Swaps in a minibinder against an AraC family regulator

The target was an AraC family transcriptional regulator from Alkalimarinus, possibly a single domain of it.

Target sequence: MALDLTFVATKIQLVWREKPETVCCSLSQMAAELKMSRRTLQRKLKEENTCYLSLQDSARLDLTICFLAAGKSVEEISDALGFADRRCFTRAFKRWTGNSPRAYIKQL

Starting binder: MNSKEIFKELEKEYEKEVKKGRFSVELSNAVFGFEQFIKYEEKYEKGEMSEEEFKFRKKELRMMFEVRKGKSKKFKKIFKKVVEFLKQ

Computed backbone of the complex, before any changes:
Amino acid sequence: MALDLTFVATKIQLVWREKPETVCCSLSQMAAELKMSRRTLQRKLKEENTCYLSLQDSARLDLTICFLAAGKSVEEISDALGFADRRCFTRAFKRWTGNSPRAYIKQL
Amino acid sequence: MNSKEIFKELEKEYEKEVKKGRFSVELSNAVFGFEQFIKYEEKYEKGEMSEEEFKFRKKELRMMFEVRKGKSKKFKKIFKKVVEFLKQ
């Protein structure tokens, strides 16, 4: 792998690749996984010009695409990613992509 | 272009951002995703993966890169190349 493992952001991405079910974990939970305090993790991400939410949104988007490719319904994806309902998921998906899930599926 | 050449181009773009002191979430995820595809491709070439599963993994990755292409203004060109490769 050519990615620079000195970035804490890369370490977080690797945790989610190995354990995709943890993508919804809080910043505090991820900090514990990486054996550092929440404040230390947040500071390191800021120094890398990123933030936990940005990383998490990108990872959730990738998982969403995997689920859509596998034929999962919007309701199933919403539940799997921990959204309160499909409206919350639809808003997040549109924020991430600029398109509704329906519009994206049509373009496939 | 073949998959390894495309991967080198993705890595090159990522390294350009790192040299500027910038971590790119989209490029790092693109590199991770394409690297996994290369592993699937190797399994398929060895007969360790069915054609049906390989086509599914290729479709899955194409869908991811279509989103990346549409979302990114900065890296649209390289993501377009990836999409065109994956349509073959």

None of these binders was made or tested, so all structures and binding effects are predictions.

The first candidate combined Y14P in the binder's helix 1 with F32Y in helix 2. Y14 had rested on target L3, and F32 on target L3, Q13, L14 and R17. Set against the starting design, its predicted binding was about the same. P14 made no steady contact, and Y32 packed only on R17. New contacts elsewhere, including a hydrogen bond from binder N29 to target R17, may have offset the losses. Neither swap was kept.

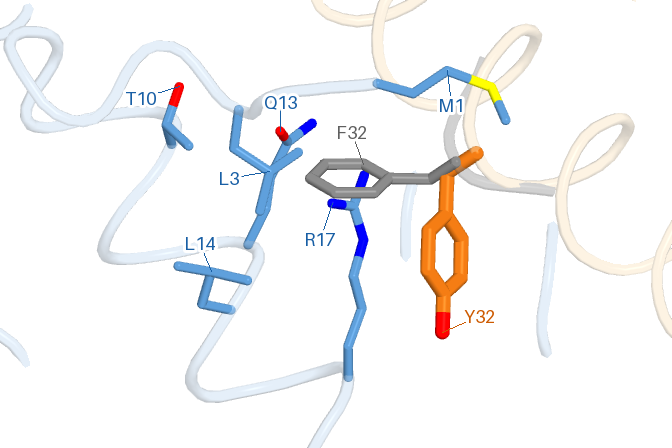
F32Y near target L3, Q13, L14 and R17, with the old side chain gray, the new one orange and target residues blue. These views use one predicted model apiece and draw its polar contacts as dashes; a bond that most other predictions lack is treated as absent in the text.

F32A, on its own, removed the ring that lay on target L3, Q13, L14 and R17. Predicted affinity stood above that of the starting design, and this candidate became the running best. A32 only grazed L3 and R17, while binder Y14 gained packing on target D4. The ring was evidently dispensable despite its contacts, and removing it may have let helix 1 settle better.

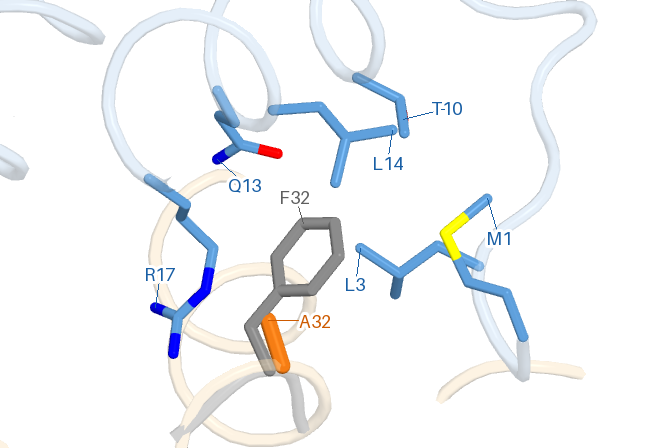
F32A near target L3, Q13, L14 and R17.

The next candidate paired F23Q, in the loop between helices 1 and 2, with S28F in helix 2. F23 had packed on target F7, A9, E48, T50 and L55, and S28 had hydrogen-bonded to target Q13. The variant was predicted to lose much affinity. Q23 kept only F7, F28 lay on target M1, L3, T10 and Q13, and helix 1 lost contacts with target A2 and D4. Polar glutamine was probably a poor substitute for a ring on that largely nonpolar patch.

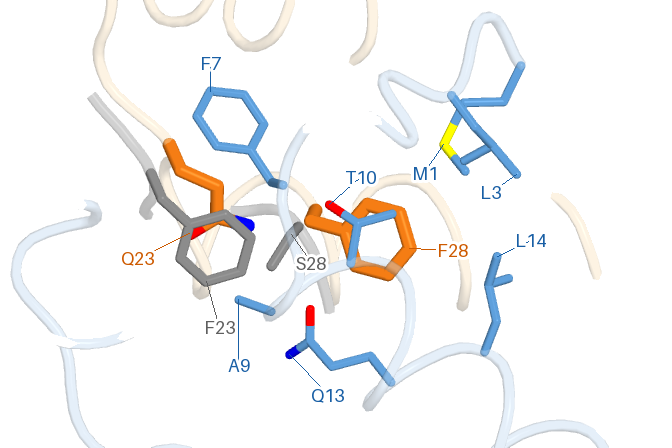
F23Q and S28F near target L3, F7, A9, T10 and Q13.

S28F was then tried alone, again replacing the serine that bonded to target Q13. Its modelled binding was indistinguishable from that of the running best, and it was not kept. F28 packed on target M1, T10 and Q13, perhaps balancing the lost hydrogen bond and some lost helix 1 contacts. This pointed to F23Q as the main cause of the previous drop.

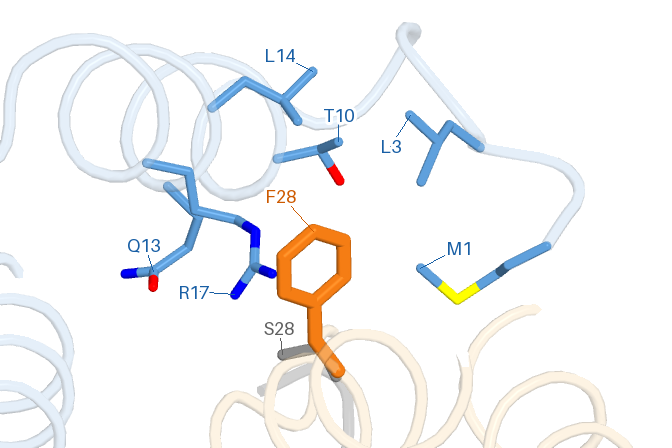
S28F near target M1, T10 and Q13.

V18L, R22W, A32D and F56L came together. V18 in helix 1 had packed on target D4 and F7, loop residue R22 had brushed F7, A32 had grazed target L3 and R17, and F56 in helix 3 had covered target A69 and A70. Predicted affinity fell far below that of the running best. L18 lost D4, L56 lost A70, and binder E11 and Y14 lost contacts near the target's N-terminus. W22 reached target N49 and D32 formed a salt bridge with R17, apparently too little to compensate.

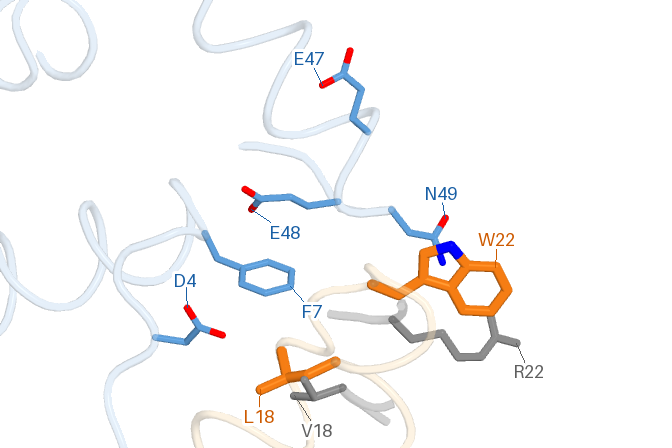
V18L and R22W near target D4, F7 and N49.

Another candidate carried Y14F, F23W, N29F and V31L. Y14 had packed on target L3 and D4 and hydrogen-bonded to the D4 backbone, and F23 had filled the patch around target F7 and L55. In helix 2, N29 had hydrogen-bonded to target Q13 and S58, and V31 had touched target L3. The variant was expected to lose affinity. W23 retained most of the patch, but F14 shifted to target M1 and L31 barely reached target A2. F29 packed on target Q13, S58 and A59. Trading side-chain hydrogen bonds at 14 and 29 for plain rings may have contributed.

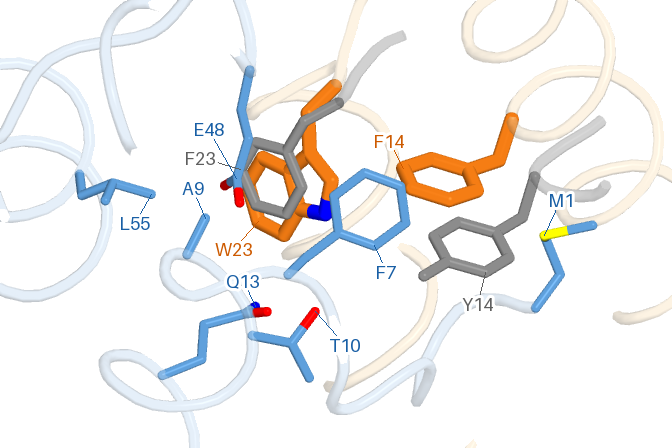
F23W and Y14F near target M1, F7, A9, Q13, E48 and L55.

Y14N, V25I, M64W and R68Y followed. Y14 had held target L3 and D4, and V25 in helix 2 had packed on target L55. In helix 3, M64 had lain on target D62 and I65, and R68 had formed a salt bridge with D62. Compared with the running best, computed binding was inferior. I25 added target S54 and a backbone hydrogen bond to target Q13, and W64 and Y68 both hydrogen-bonded to D62. However, N14 scarcely reached L3 and binder N29 lost its bond to target S58, possibly outweighing the gains.

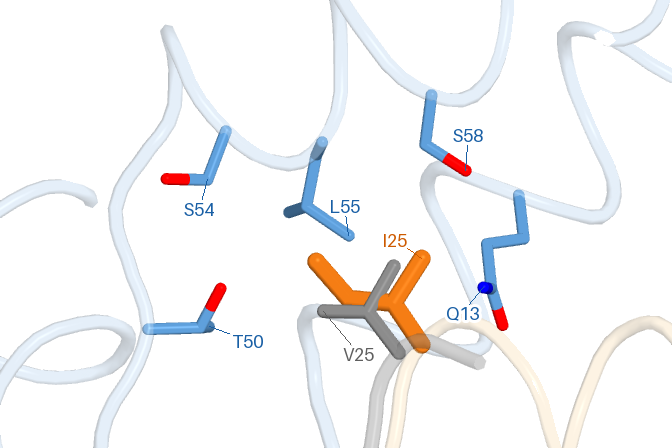
V25I near target Q13, S54 and L55.

The next set was E11Q, Y14H, R22K and F23M. E11 in helix 1 had packed on target A2, Y14 on target L3 and D4, and F23 on the patch around target F7, which R22 only skimmed. Modelled affinity stood far below that of the running best. Q11 and K22 made only glancing contacts, H14 made no steady one, and M23 lost target T50 and L55. Flexible methionine probably covered the patch less well than a flat ring, while helix 1 also loosened.

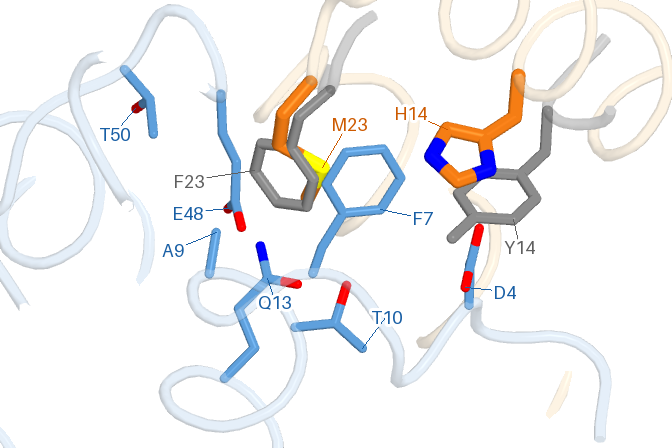
F23M and Y14H near target D4, F7, A9, E48 and T50.

F7R, Y14K, G33T and E60D touched all three helices. The binder's F7 in helix 1 had packed on target A2, and Y14 on target L3 and D4. G33 in helix 2 had grazed target R17, and E60 in helix 3 had lain on target C66 and A69. A large loss of affinity was predicted. R7 and K14 found no steady partners, T33 brushed target D62, and D60 packed on target L108 instead. Replacing aromatic rings with charges plausibly released the target's N-terminal segment.

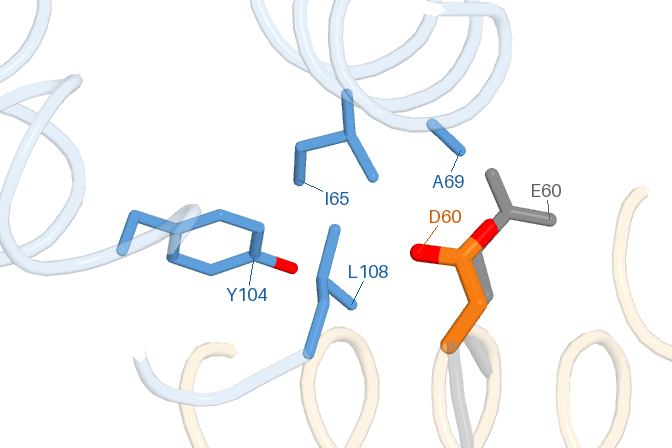
E60D near target I65, A69, Y104 and L108, with the old binder laid onto the new pose.

F23H, V31I, G33P and M63F were tried together. F23 had occupied the patch around target F7 and L55, V31 had packed on target L3, and G33 had skimmed target R17. M63 in helix 3 had lain on target I65, L68, A69 and L108, with a backbone hydrogen bond to target Y104. Against the running best, predicted binding was far inferior. H23 hydrogen-bonded to target T10 and Q13 but lost E48, T50 and L55. I31 moved to target A2, and F63 left I65, L68 and A69. P33 touched nothing steadily and, lacking a backbone NH, may have distorted helix 2.

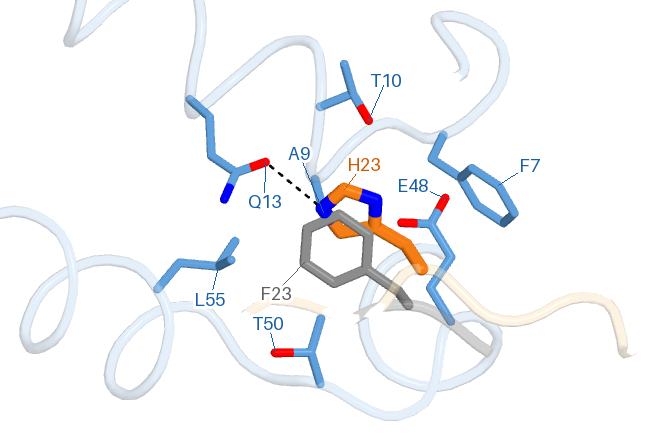
F23H near target F7, A9, T10, Q13 and L55.

Y14R, F23L, S28A and R68Y replaced the residues that held target L3 and D4, the target F7 patch, target Q13 and target D62, respectively. Predicted affinity was far below that of the running best. The complex had no reliable modelled arrangement, so new contacts could not be read. Losing the rings at both 14 and 23 was one plausible cause.

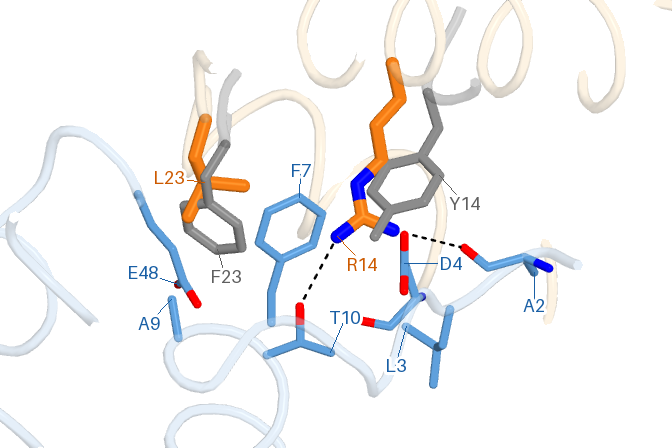
F23L and Y14R near target L3, D4, F7 and A9.

Y14E, V18I, G33L and E60R came next. Y14 and V18 had together covered target L3, D4 and F7, G33 had been near target R17, and E60 had packed on target C66 and A69. The variant was expected to lose a great deal of affinity. Again the binder could not be placed with confidence. Glutamate at 14 might have been repelled by D4, but no contacts were available to support this.

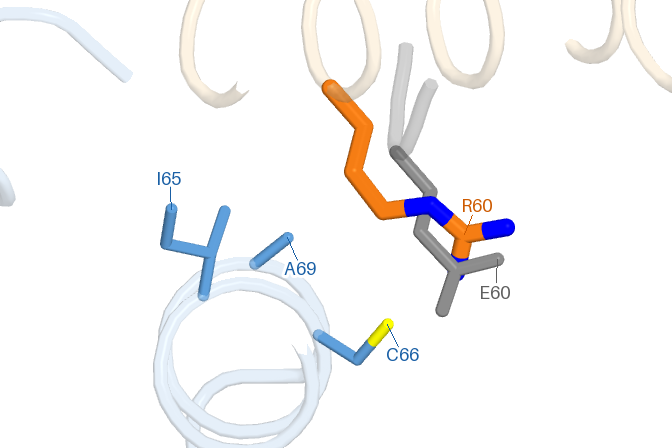
E60R near target I65, C66 and A69.

V25T and R68Y changed the valine on target L55 and the arginine salt-bridged to target D62. Set against the running best, the candidate's predicted binding was superior, and both swaps were carried forward. T25, similar in shape to valine, kept L55 and gained a backbone hydrogen bond to target Q13. Y68 both hydrogen-bonded to D62 and packed on it, and binder F23 gained packing on Q13. A charge at 68 thus seemed unnecessary. R68Y had also appeared in two weaker candidates with other swaps, and its own share remained uncertain.

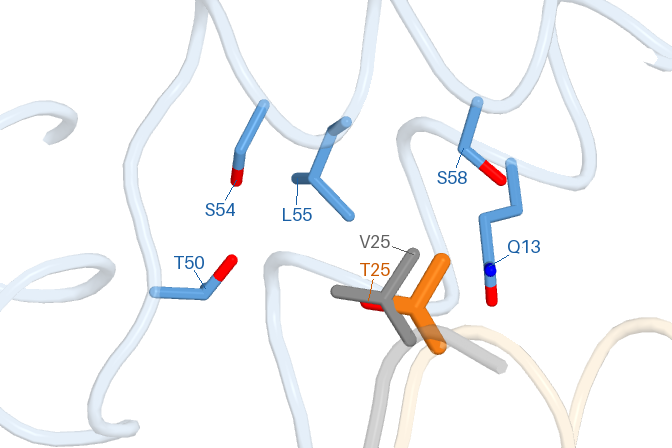
V25T near target Q13 and L55.

Q36L and V67A followed. Q36 in helix 2 had made no steady contact, whereas V67 in helix 3 had packed on target L61, I65 and Y104. Computed affinity stood below that of the running best. L36 remained out of contact, A67 barely reached the valine's partners, and the bond from binder T25 to target Q13 disappeared. Alanine probably left this hydrophobic site underfilled.

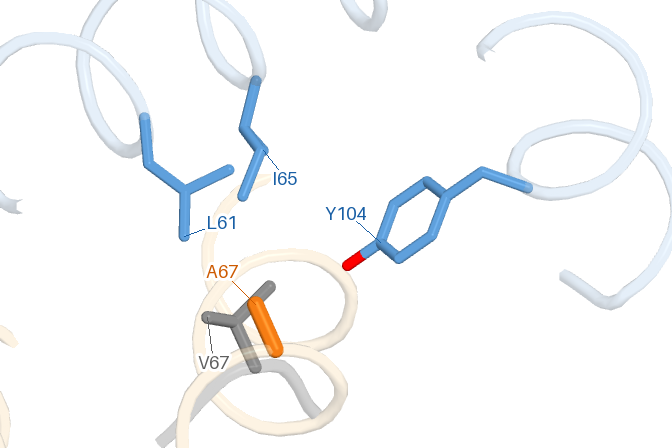
V67A near target L61, I65 and Y104.

E15L in helix 1 and L61Y in helix 3 changed binder residues with no steady target contact. The variant was predicted to lose affinity. Neither new residue engaged the target, though binder Y14 lost packing on target D4 and A32 on target L3. The contacts did not explain how the swaps caused this.

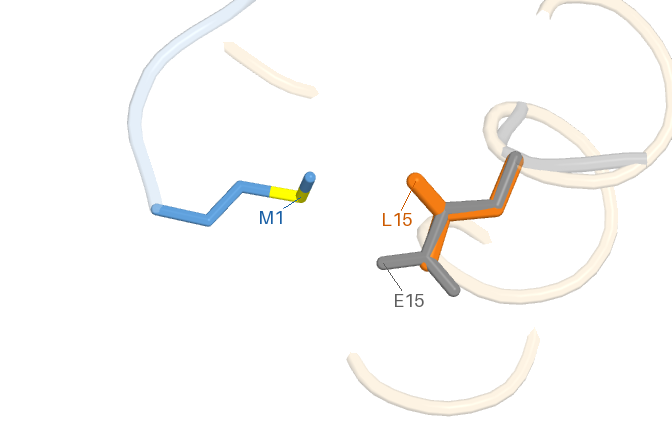
E15L shown with target M1.

E35Y and Q36E changed neighbours in helix 2. E35 had packed on target M1 and A2 and hydrogen-bonded to the A2 backbone, while Q36 had no steady partner. Modelled binding was inferior to that of the running best. The binder took a different pose, with Y35 on target L3, D4, L5 and L14. E36 formed a salt bridge with target R17 but sat close to the like charge of target E18. That repulsion or the altered pose may have outweighed the new contacts.

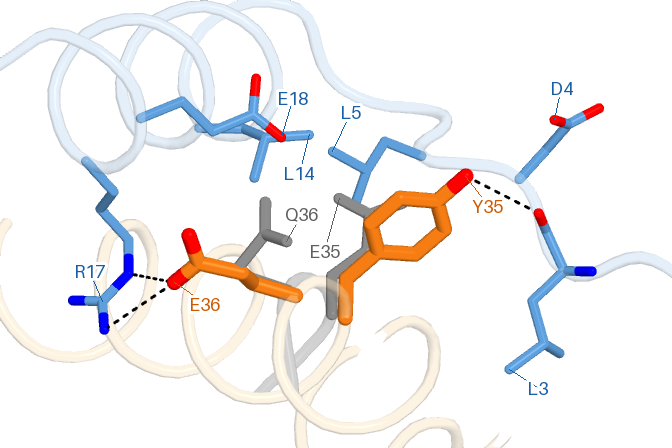
E35Y and Q36E near target L3, D4, L5, L14, R17 and E18, with the old binder laid onto the new pose.

R22I, S28T, M63W and K71T made up the next candidate. R22 had skimmed target F7, and S28 had hydrogen-bonded to target Q13. M63 had packed on target I65, A69 and L108, and K71 in helix 3 had grazed target L61 and W96. Predicted affinity stood above that of the running best, and all four swaps were kept. W63 spread over target I65, L68, A69, I105 and L108, and nearby binder K59 and E66 gained contacts with A69 and L108, respectively. T28 packed on target L3 and Q13, while I22 and T71 stayed marginal. The broad indole plausibly suited this hydrophobic surface, where F63 had slipped aside, though no candidate isolated it.

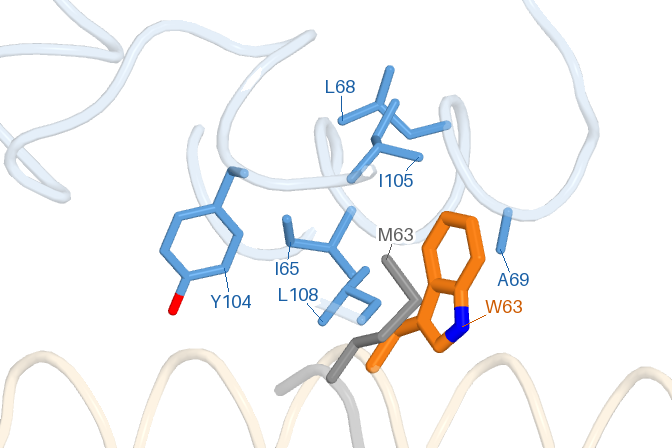
M63W near target I65, L68, A69, I105 and L108.

Y14K and T71A replaced the tyrosine holding target L3 and D4 and the threonine brushing target W96 and T97. The variant was expected to lose much affinity. K14 formed a salt bridge with D4 but gave up the packing and the backbone hydrogen bond, and A71 had no steady contact. Binder E11, F23 and T25 also lost contacts. Since T71 had touched so little, Y14K was the likelier cause.

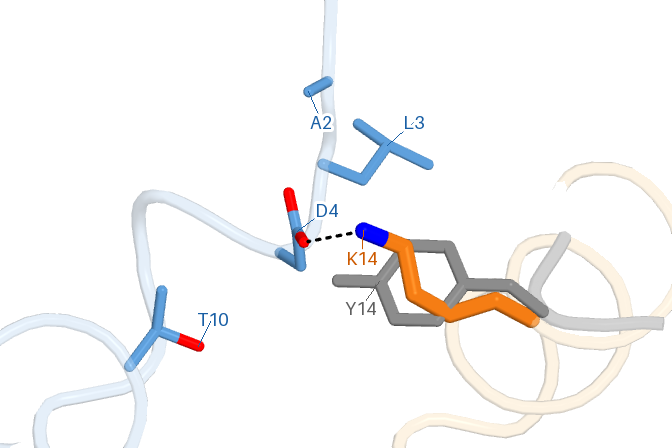
Y14K near target A2, L3 and D4.

The best design overall carried R22I, V25T, S28T, F32A, M63W, R68Y and K71T. Its predicted binding was far better than that of the start, with a confidently modelled interface.

Final binder: MNSKEIFKELEKEYEKEVKKGIFSTELTNAVAGFEQFIKYEEKYEKGEMSEEEFKFRKKELRWMFEVYKGTSKKFKKIFKKVVEFLKQ

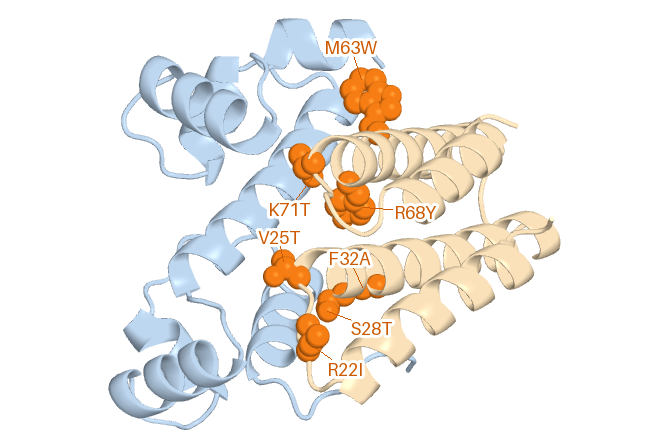
The final complex, with the target pale blue, the binder pale orange and side chains that differ from the start as orange spheres.

The predictions favored a binder that held both the target's N-terminal region and the hydrophobic surface around target I65. In the first area, they favored phenylalanine at binder 23, over target F7, A9, T50 and L55, and tyrosine at 14, on target L3 and D4. Every candidate that changed 23 fared worse, as did every change at 14 once A32 was in place, although all came with other swaps and an earlier candidate had tolerated proline at 14. Around target Q13, they favored compact threonines at 25 and 28, a hydrogen-bonding asparagine at 29, and alanine at 32, the only gain traced to a single swap.

In the second area, they favored tryptophan at 63, valine rather than alanine at 67, and tyrosine at 68 against target D62, supported by F56 and M64. They argued against polar or charged replacements for the rings at 14 and 23, proline within helix 2, and an acid near target E18. New salt bridges did not rescue candidates that lost established packing or changed pose.